The chemical problem at this site is to cover a long, partly greasy helical surface while accommodating the charged and polar side chains scattered along it. The surface belongs to the conjugal transfer protein TraJ from Ferrovibrio, possibly a single domain of it, and the binder is a 75-residue minibinder. All structures and outcomes here are computed predictions, and none is a laboratory measurement.

Target sequence: MPLKNRVLAKFYPTPHDKADLEALAKRTGQSFSELVCRLTSGRQPMAANDKHLIVRDLLRINADLARLGNLMKLILDDESLVLPDGMDFRGLFDSIRETQILLKSKVRELN

Starting binder: SKELLFRLIDIQMRALAALRAFYEGAPEEEVAERMRELNEEAEEVVREFIEEGYLEPEEAGNFFFNFPPFSARRQ

The predicted pose of the binder on its target:
Amino acid sequence: MPLKNRVLAKFYPTPHDKADLEALAKRTGQSFSELVCRLTSGRQPMAANDKHLIVRDLLRINADLARLGNLMKLILDDESLVLPDGMDFRGLFDSIRETQILLKSKVRELN
Amino acid sequence: SKELLFRLIDIQMRALAALRAFYEGAPEEEVAERMRELNEEAEEVVREFIEEGYLEPEEAGNFFFNFPPFSARRQ
């Protein structure tokens, strides 16, 4: 049974407090009941919108790295295209790999 | 989605390594086959991100290495 250890509880918030709690629950992607349970445990809720934005940012960086790789391939295939002065492919490969390693560390920090 | 992010990053790291191998002289056909396999793996992960609402369907192509274009791979 998925709702073991749950009981009905009632409280009478002010309209302002109710609106604040509902907004927080919506922002964190939680039901109202789940939010209240987490607040009583003393844990600060993670805002679902913040986590969603972080995942989307990580996805965009991944997409940009793939686009950079495709640009490098295009330059390799077309002798009329050149890298800017002071750049080389070995350095670009190293930089992309370093960024990918950093991305993995950021994913480990997600909860 | 944490597992999905790890999978996607790992796929792209392997794709970058394949592109680096091409730059260092690996045969184009060998690298193209490796890229095709990695893009197939990426399609599965990207589809899950779309289903979870993190990506729009029109963004799917942004995650693949186009090496070489499928129709141009033979010559």

The binder lays its first helix along the target and makes further contacts through its second and third helices and nearby loops. Each design is compared with the parent sequence, meaning the best one so far. Swaps always refer to binder positions.

F6L reduces predicted binding. In the first helix, Phe6 lies against the target's Lys104, Val107 and Arg108, and leucine reaches the same residues. However, the binder's Lys2 and Gln12 lose hydrogen bonds to the backbone of target Leu110 and Asn62, respectively. A broad ring may seat this end of the helix better than a smaller, branched side chain.

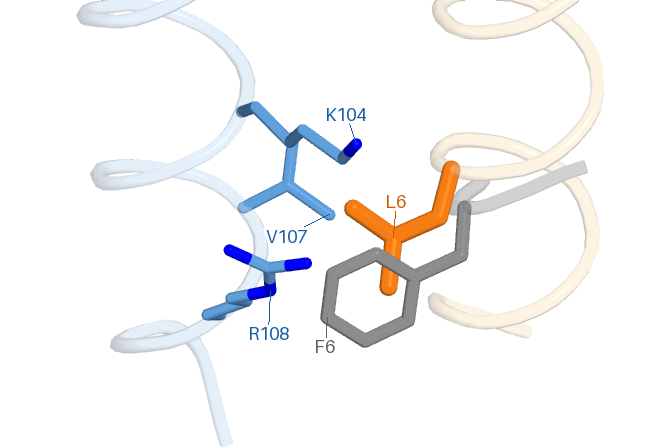
F6L beside target Lys104, Val107 and Arg108, with the old binder laid onto the new pose; the old side chain is gray, the new one orange and the target's residues blue. Only one of the repeated predictions is pictured each time, with dashes for its possible hydrogen bonds; some don't hold up in repeat predictions, and the text doesn't count them.

With F49W, the design is expected to be a much weaker binder. Phe49, in the second helix, rests on target Leu59, whereas tryptophan meets Val55 and Leu58 instead. The binder's Leu5 loses its own contact with Leu58, and its Phe22 parts from target Lys73. The larger ring seems to crowd a neighbor and disturb the fit farther along.

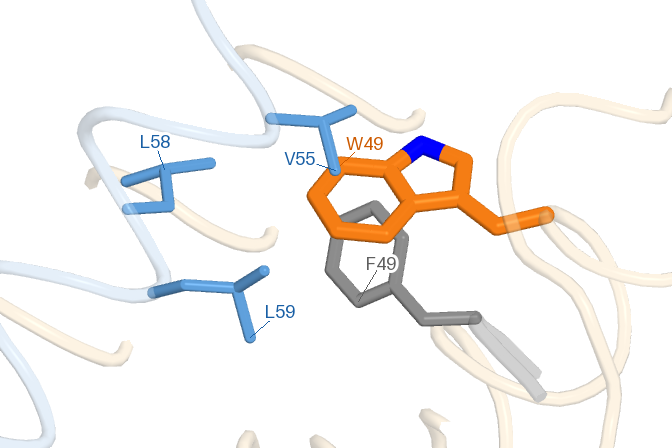
F49W with target Val55, Leu58 and Leu59.

L55R is predicted to bind far more weakly. The binder's Leu55 is a loop residue that also touches target Leu59, and with arginine there the complex cannot be modelled reliably. No new contacts can be read, but a charged group is probably a poor cover for this nonpolar patch.

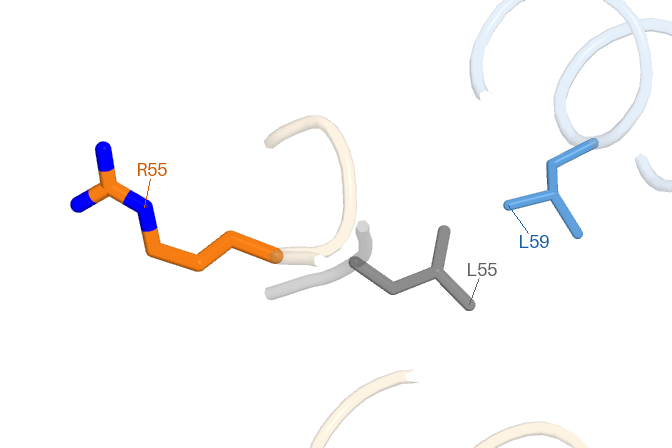
L55R near target Leu59, with the variant laid onto the earlier design's pose.

Predicted binding also falls sharply with F49S. Small, polar serine replaces the ring that covers target Leu59, and the binder no longer settles into a dependable position. The likely cost is lost hydrophobic packing, against the target and perhaps within the binder too.

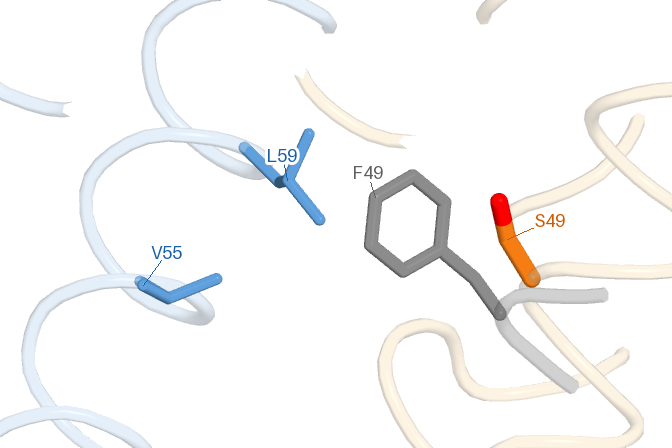
F49S with target Val55 and Leu59.

F65L gives a design expected to bind much more weakly. Both phenylalanine and leucine at this loop position touch the target's Ala66 and Gly69. Elsewhere, binder Phe22 loses target Lys73, while binder Phe70 and Arg73 pick up target Lys73 and Asp77, respectively. These shifts do not explain so large a drop, although a flat ring may be the better cover for a surface made of such small residues.

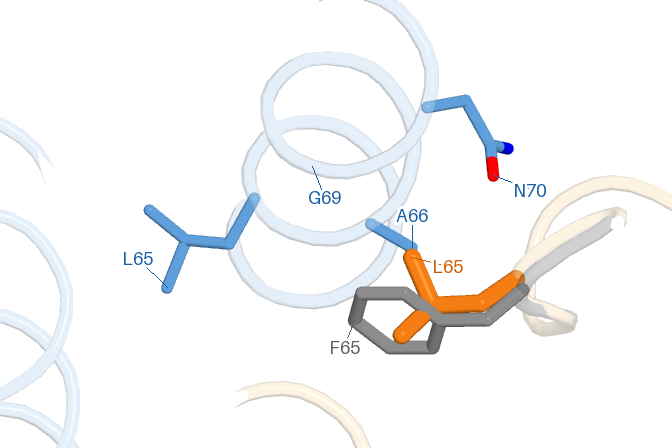
F65L with target Leu65, Ala66, Gly69 and Asn70.

F22Y improves predicted binding. Near the end of the first helix, Phe22 leans on the target's Lys73 and Leu76. Tyrosine keeps both contacts and adds a hydrogen bond to target Asp77. The gain plausibly comes from placing a hydroxyl beside a carboxylate without giving up the ring's packing. This design becomes the parent sequence.

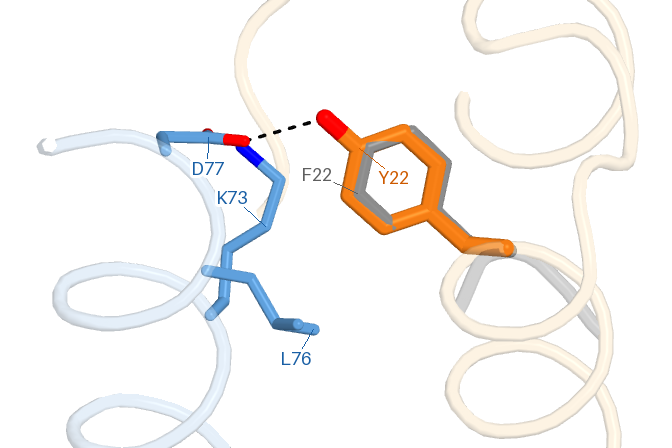
F22Y with target Lys73, Leu76 and Asp77.

L16F is predicted to bind more tightly than that new parent. Leu16, midway along the first helix, touches target Phe93, Ile96 and Arg97. Phenylalanine keeps Phe93 and Ile96, leaves Arg97 and reaches across to Leu65 and Gly69. It appears to fill the nonpolar space between the target's helices more completely, enough to outweigh a lost hydrogen bond between the backbone of binder Gln12 and target Gln100. The parent sequence now carries F22Y+L16F.

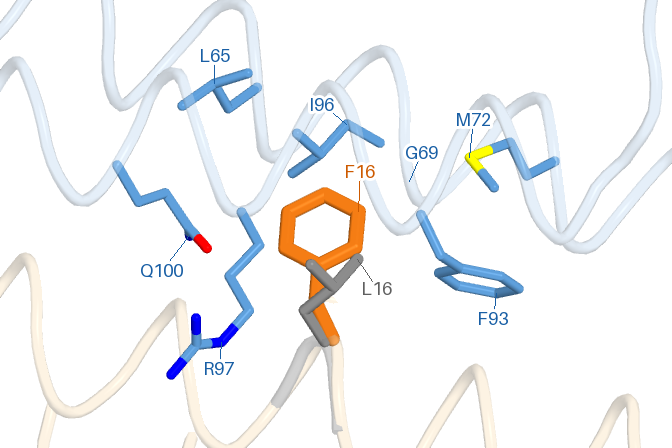
L16F among target Leu65, Gly69, Met72, Phe93, Ile96, Arg97 and Gln100.

F49V is expected to make a weaker binder. Valine still touches target Leu59, and new polar contacts appear, including a salt bridge from binder Glu59 to target Arg60. But binder Leu8 loses target Asn62, and the backbone of binder Tyr54 no longer bonds to target Arg56. Taken with the tryptophan and serine results, this suggests that position 49 needs a nonpolar side chain of about phenylalanine's size.

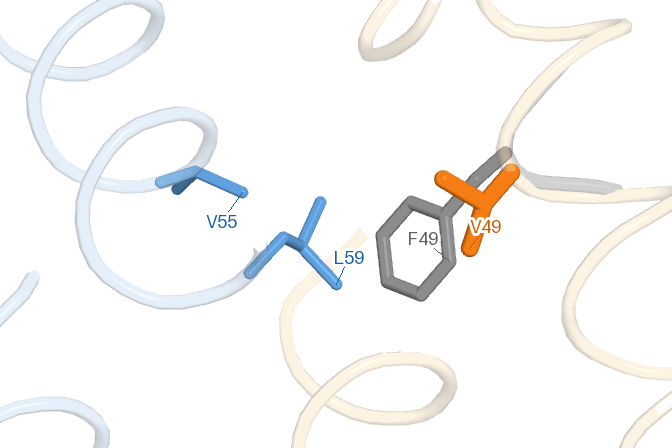
F49V with target Val55 and Leu59.

P68I leaves predicted binding essentially unchanged. Pro68 sits in a loop and only grazes target Lys73, and with isoleucine the backbone at this position hydrogen-bonds to that lysine. The bond does not involve the new side chain and brings no evident benefit, so the parent keeps proline.

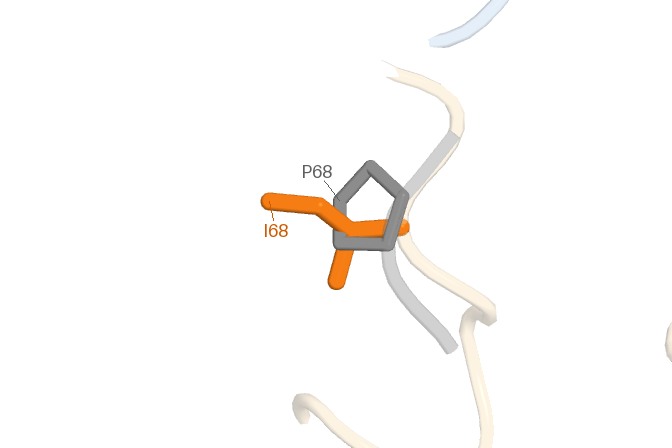
P68I, with the old binder laid onto the new pose and no target residue close enough to draw.

Y54E is predicted to bind about as well as the parent sequence. Tyr54, in the loop after the second helix, touches target His52 and Val55 and bonds through its backbone to Arg56. Glutamate preserves all of this and adds a hydrogen bond to His52. That bond may be worth little at an edge where water competes for it, and the swap is not kept.

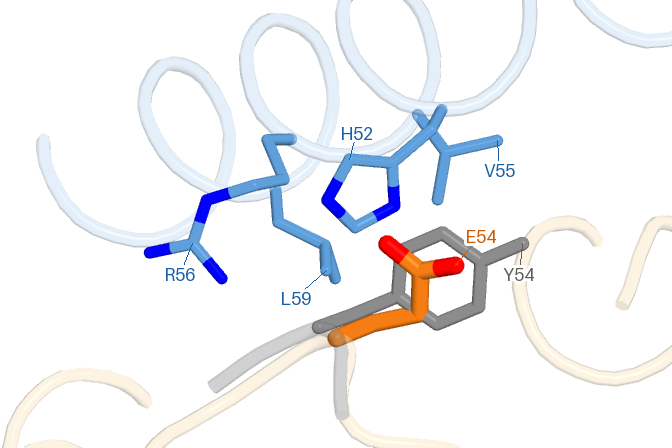
Y54E with target His52, Val55, Arg56 and Leu59.

With L19Y, predicted binding is reduced. Leu19, in the first helix, fits among the target's Gly69, Lys73 and Phe93. Tyrosine retains those contacts and even forms a hydrogen bond to target Asn70, so the contacts alone do not account for the loss. Its bulk or its polar tip may be awkward in this space.

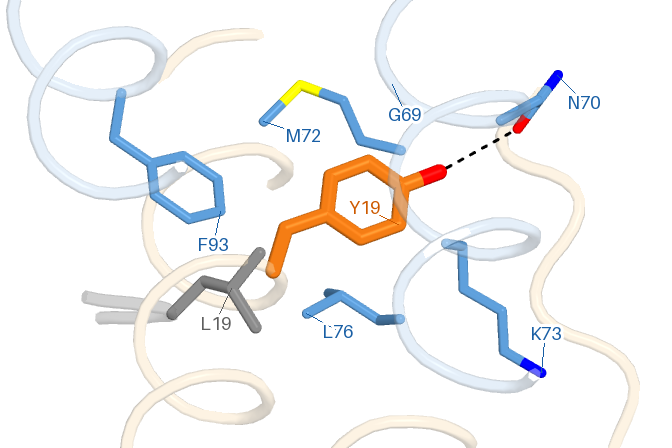
L19Y among target Gly69, Asn70, Met72, Lys73, Leu76 and Phe93.

L19I likewise yields a weaker predicted binder. Isoleucine stays against target Gly69 and Phe93 but no longer reaches Lys73. It has the same volume as leucine and branches closer to the backbone, so both swaps at position 19 point to a need for a particular shape as well as nonpolar character.

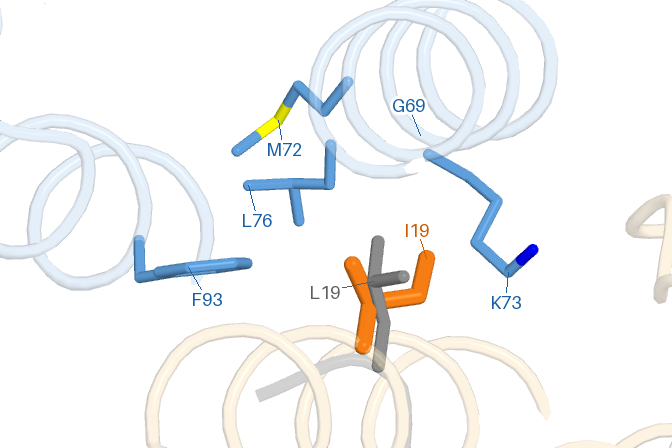
L19I among target Gly69, Met72, Lys73, Leu76 and Phe93.

L19Y+Y23L greatly reduces predicted binding. Here Tyr19 touches target Gly69 and Phe93 but misses Lys73. Leu23 keeps the contacts that Tyr23 makes with target Leu76, Phe89 and Phe93, while losing both the packing and the hydrogen bond with Arg90. Between them, binder Tyr22 comes away from target Lys73, Leu76 and Asp77, which suggests that this end of the helix is displaced. The pair fares worse than L19Y alone, but whether Y23L would be harmful by itself is unknown.

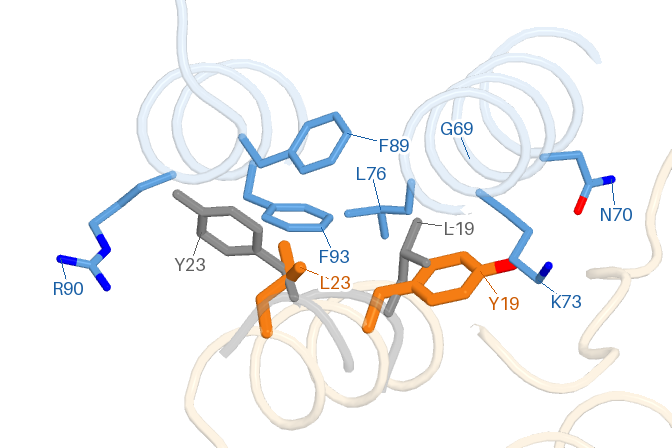
L19Y+Y23L with target Gly69, Asn70, Lys73, Leu76, Phe89, Arg90 and Phe93.

Y23N makes no real difference to predicted binding. Asparagine still touches target Leu76 and Phe93 but gives up tyrosine's contacts with Phe89 and Arg90, including the hydrogen bond. A salt bridge appears between binder Arg73 and target Asp77 and may compensate. The ring at position 23 thus seems dispensable when Leu19 is in place, though the parent retains it.

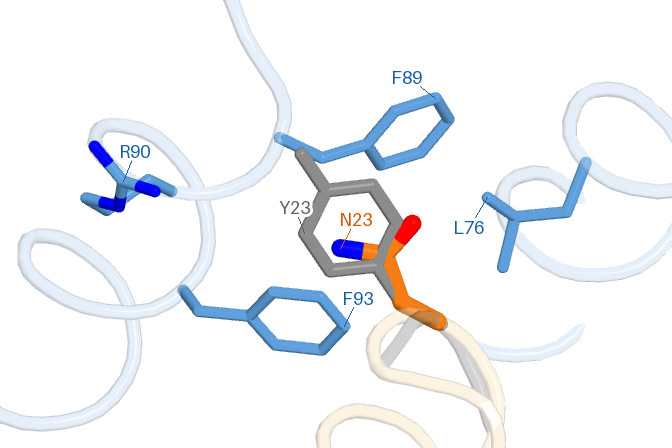
Y23N with target Leu76, Phe89, Arg90 and Phe93.

For N66H, predicted binding stays about level. The backbone of this loop residue hydrogen-bonds to target Asn70 with either side chain, and histidine adds some packing against the same residue. The useful interaction probably belongs to the main chain. Asn66 stays in the parent.

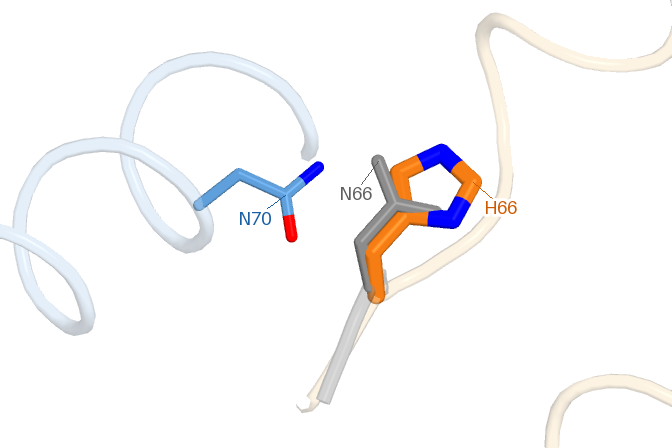
N66H beside target Asn70.

Y54S is expected to be neither a stronger nor a weaker binder. Serine drops tyrosine's contacts with target His52 and Val55 but preserves the backbone bond to Arg56. A salt bridge between binder Glu28 and target Lys73 also disappears. Together with Y54E, this implies that the side chain at position 54 contributes little, and the parent sequence is left as it is.

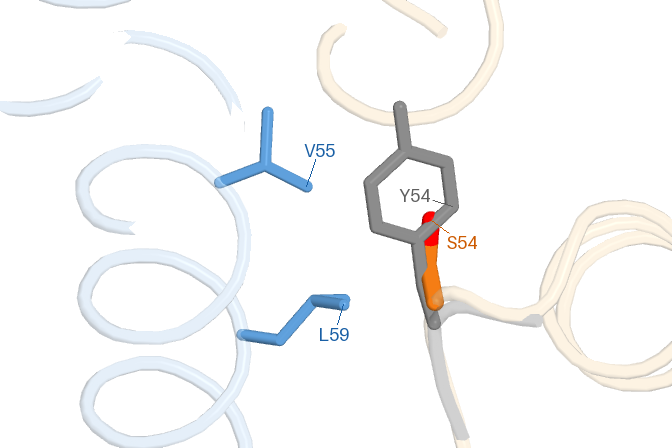
Y54S near target Val55 and Leu59, with the old binder laid onto the new pose.

E52L+F70K is predicted to bind more tightly. Position 52, in the second helix, has no persistent contact with the target as either glutamate or leucine. Position 70, in the fourth helix, lies against target Asp77 as either phenylalanine or lysine. A positive charge could suit that acidic neighbor, although no salt bridge is seen, and leucine could stabilize the binder's own helix. The contacts do not settle the matter, and neither swap is tested alone. Both pass into the parent sequence.

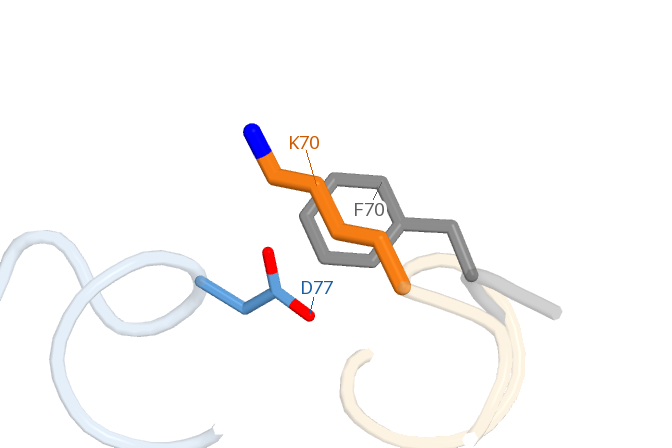
F70K, from the E52L+F70K design, beside target Asp77.

With F6W, predicted binding is about the same. Tryptophan covers target Lys104, Val107 and Arg108 just as phenylalanine does. Binder Asp10 gains a salt bridge to Lys104 and binder Met13 also reaches that lysine, while binder Leu8 loses target Asn62. Set beside F6L, this suggests that an aromatic ring is useful here but a larger one adds nothing. Phe6 is retained.

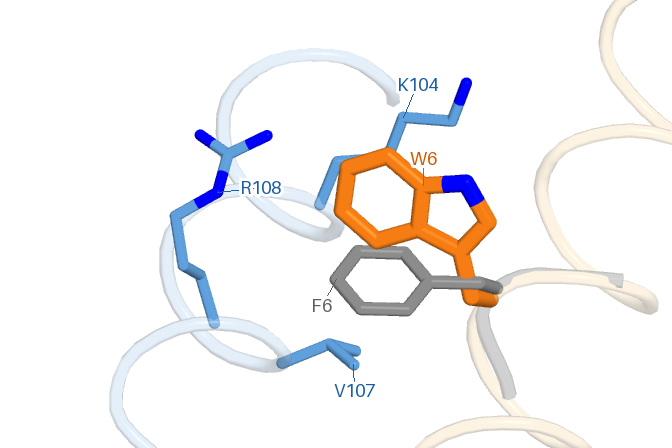
F6W with target Lys104, Val107 and Arg108.

The best design overall carries L16F+F22Y+E52L+F70K. Its interface is modelled with confidence, and it is expected to be a much stronger binder than the starting design.

Final binder: SKELLFRLIDIQMRAFAALRAYYEGAPEEEVAERMRELNEEAEEVVREFIELGYLEPEEAGNFFFNFPPKSARRQ

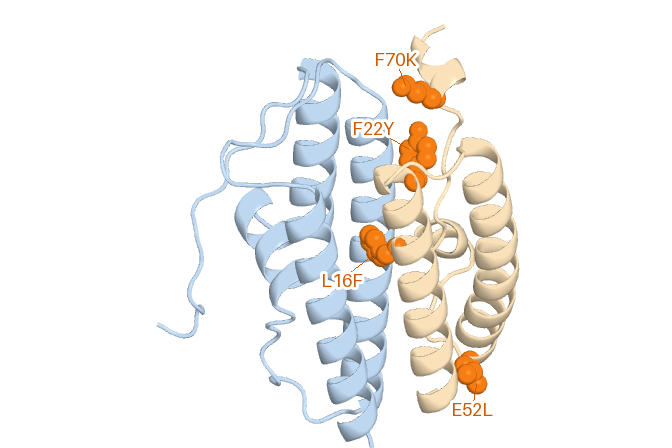
The whole final complex, with the target in pale blue, the binder in pale orange and the side chains that differ from the start as orange spheres.

For this target, the predictions favor a first helix with closely fitted side chains: an aromatic at binder position 6 against target Lys104, Val107 and Arg108, phenylalanine at 16 between target Leu65 and Phe93, leucine at 19, and tyrosine at 22 to pair packing with a hydrogen bond to target Asp77. Beyond that helix, they favor the binder's Phe49 and Leu55 over target Leu59, and its Phe65 against target Ala66. Leucine at 52 and lysine at 70 are supported only as a pair. Binder positions 54, 66 and 68 tolerate the swaps tried, and 23 accepts asparagine.

The changes predicted to weaken binding, and so to avoid, are polar or charged side chains over target Leu59, a larger or smaller residue at binder position 49, leucine in place of the rings at 6 and 65, and tyrosine or isoleucine at 19. An extra hydrogen bond is no guarantee of better predicted binding, and seems to help only where the surrounding packing already fits.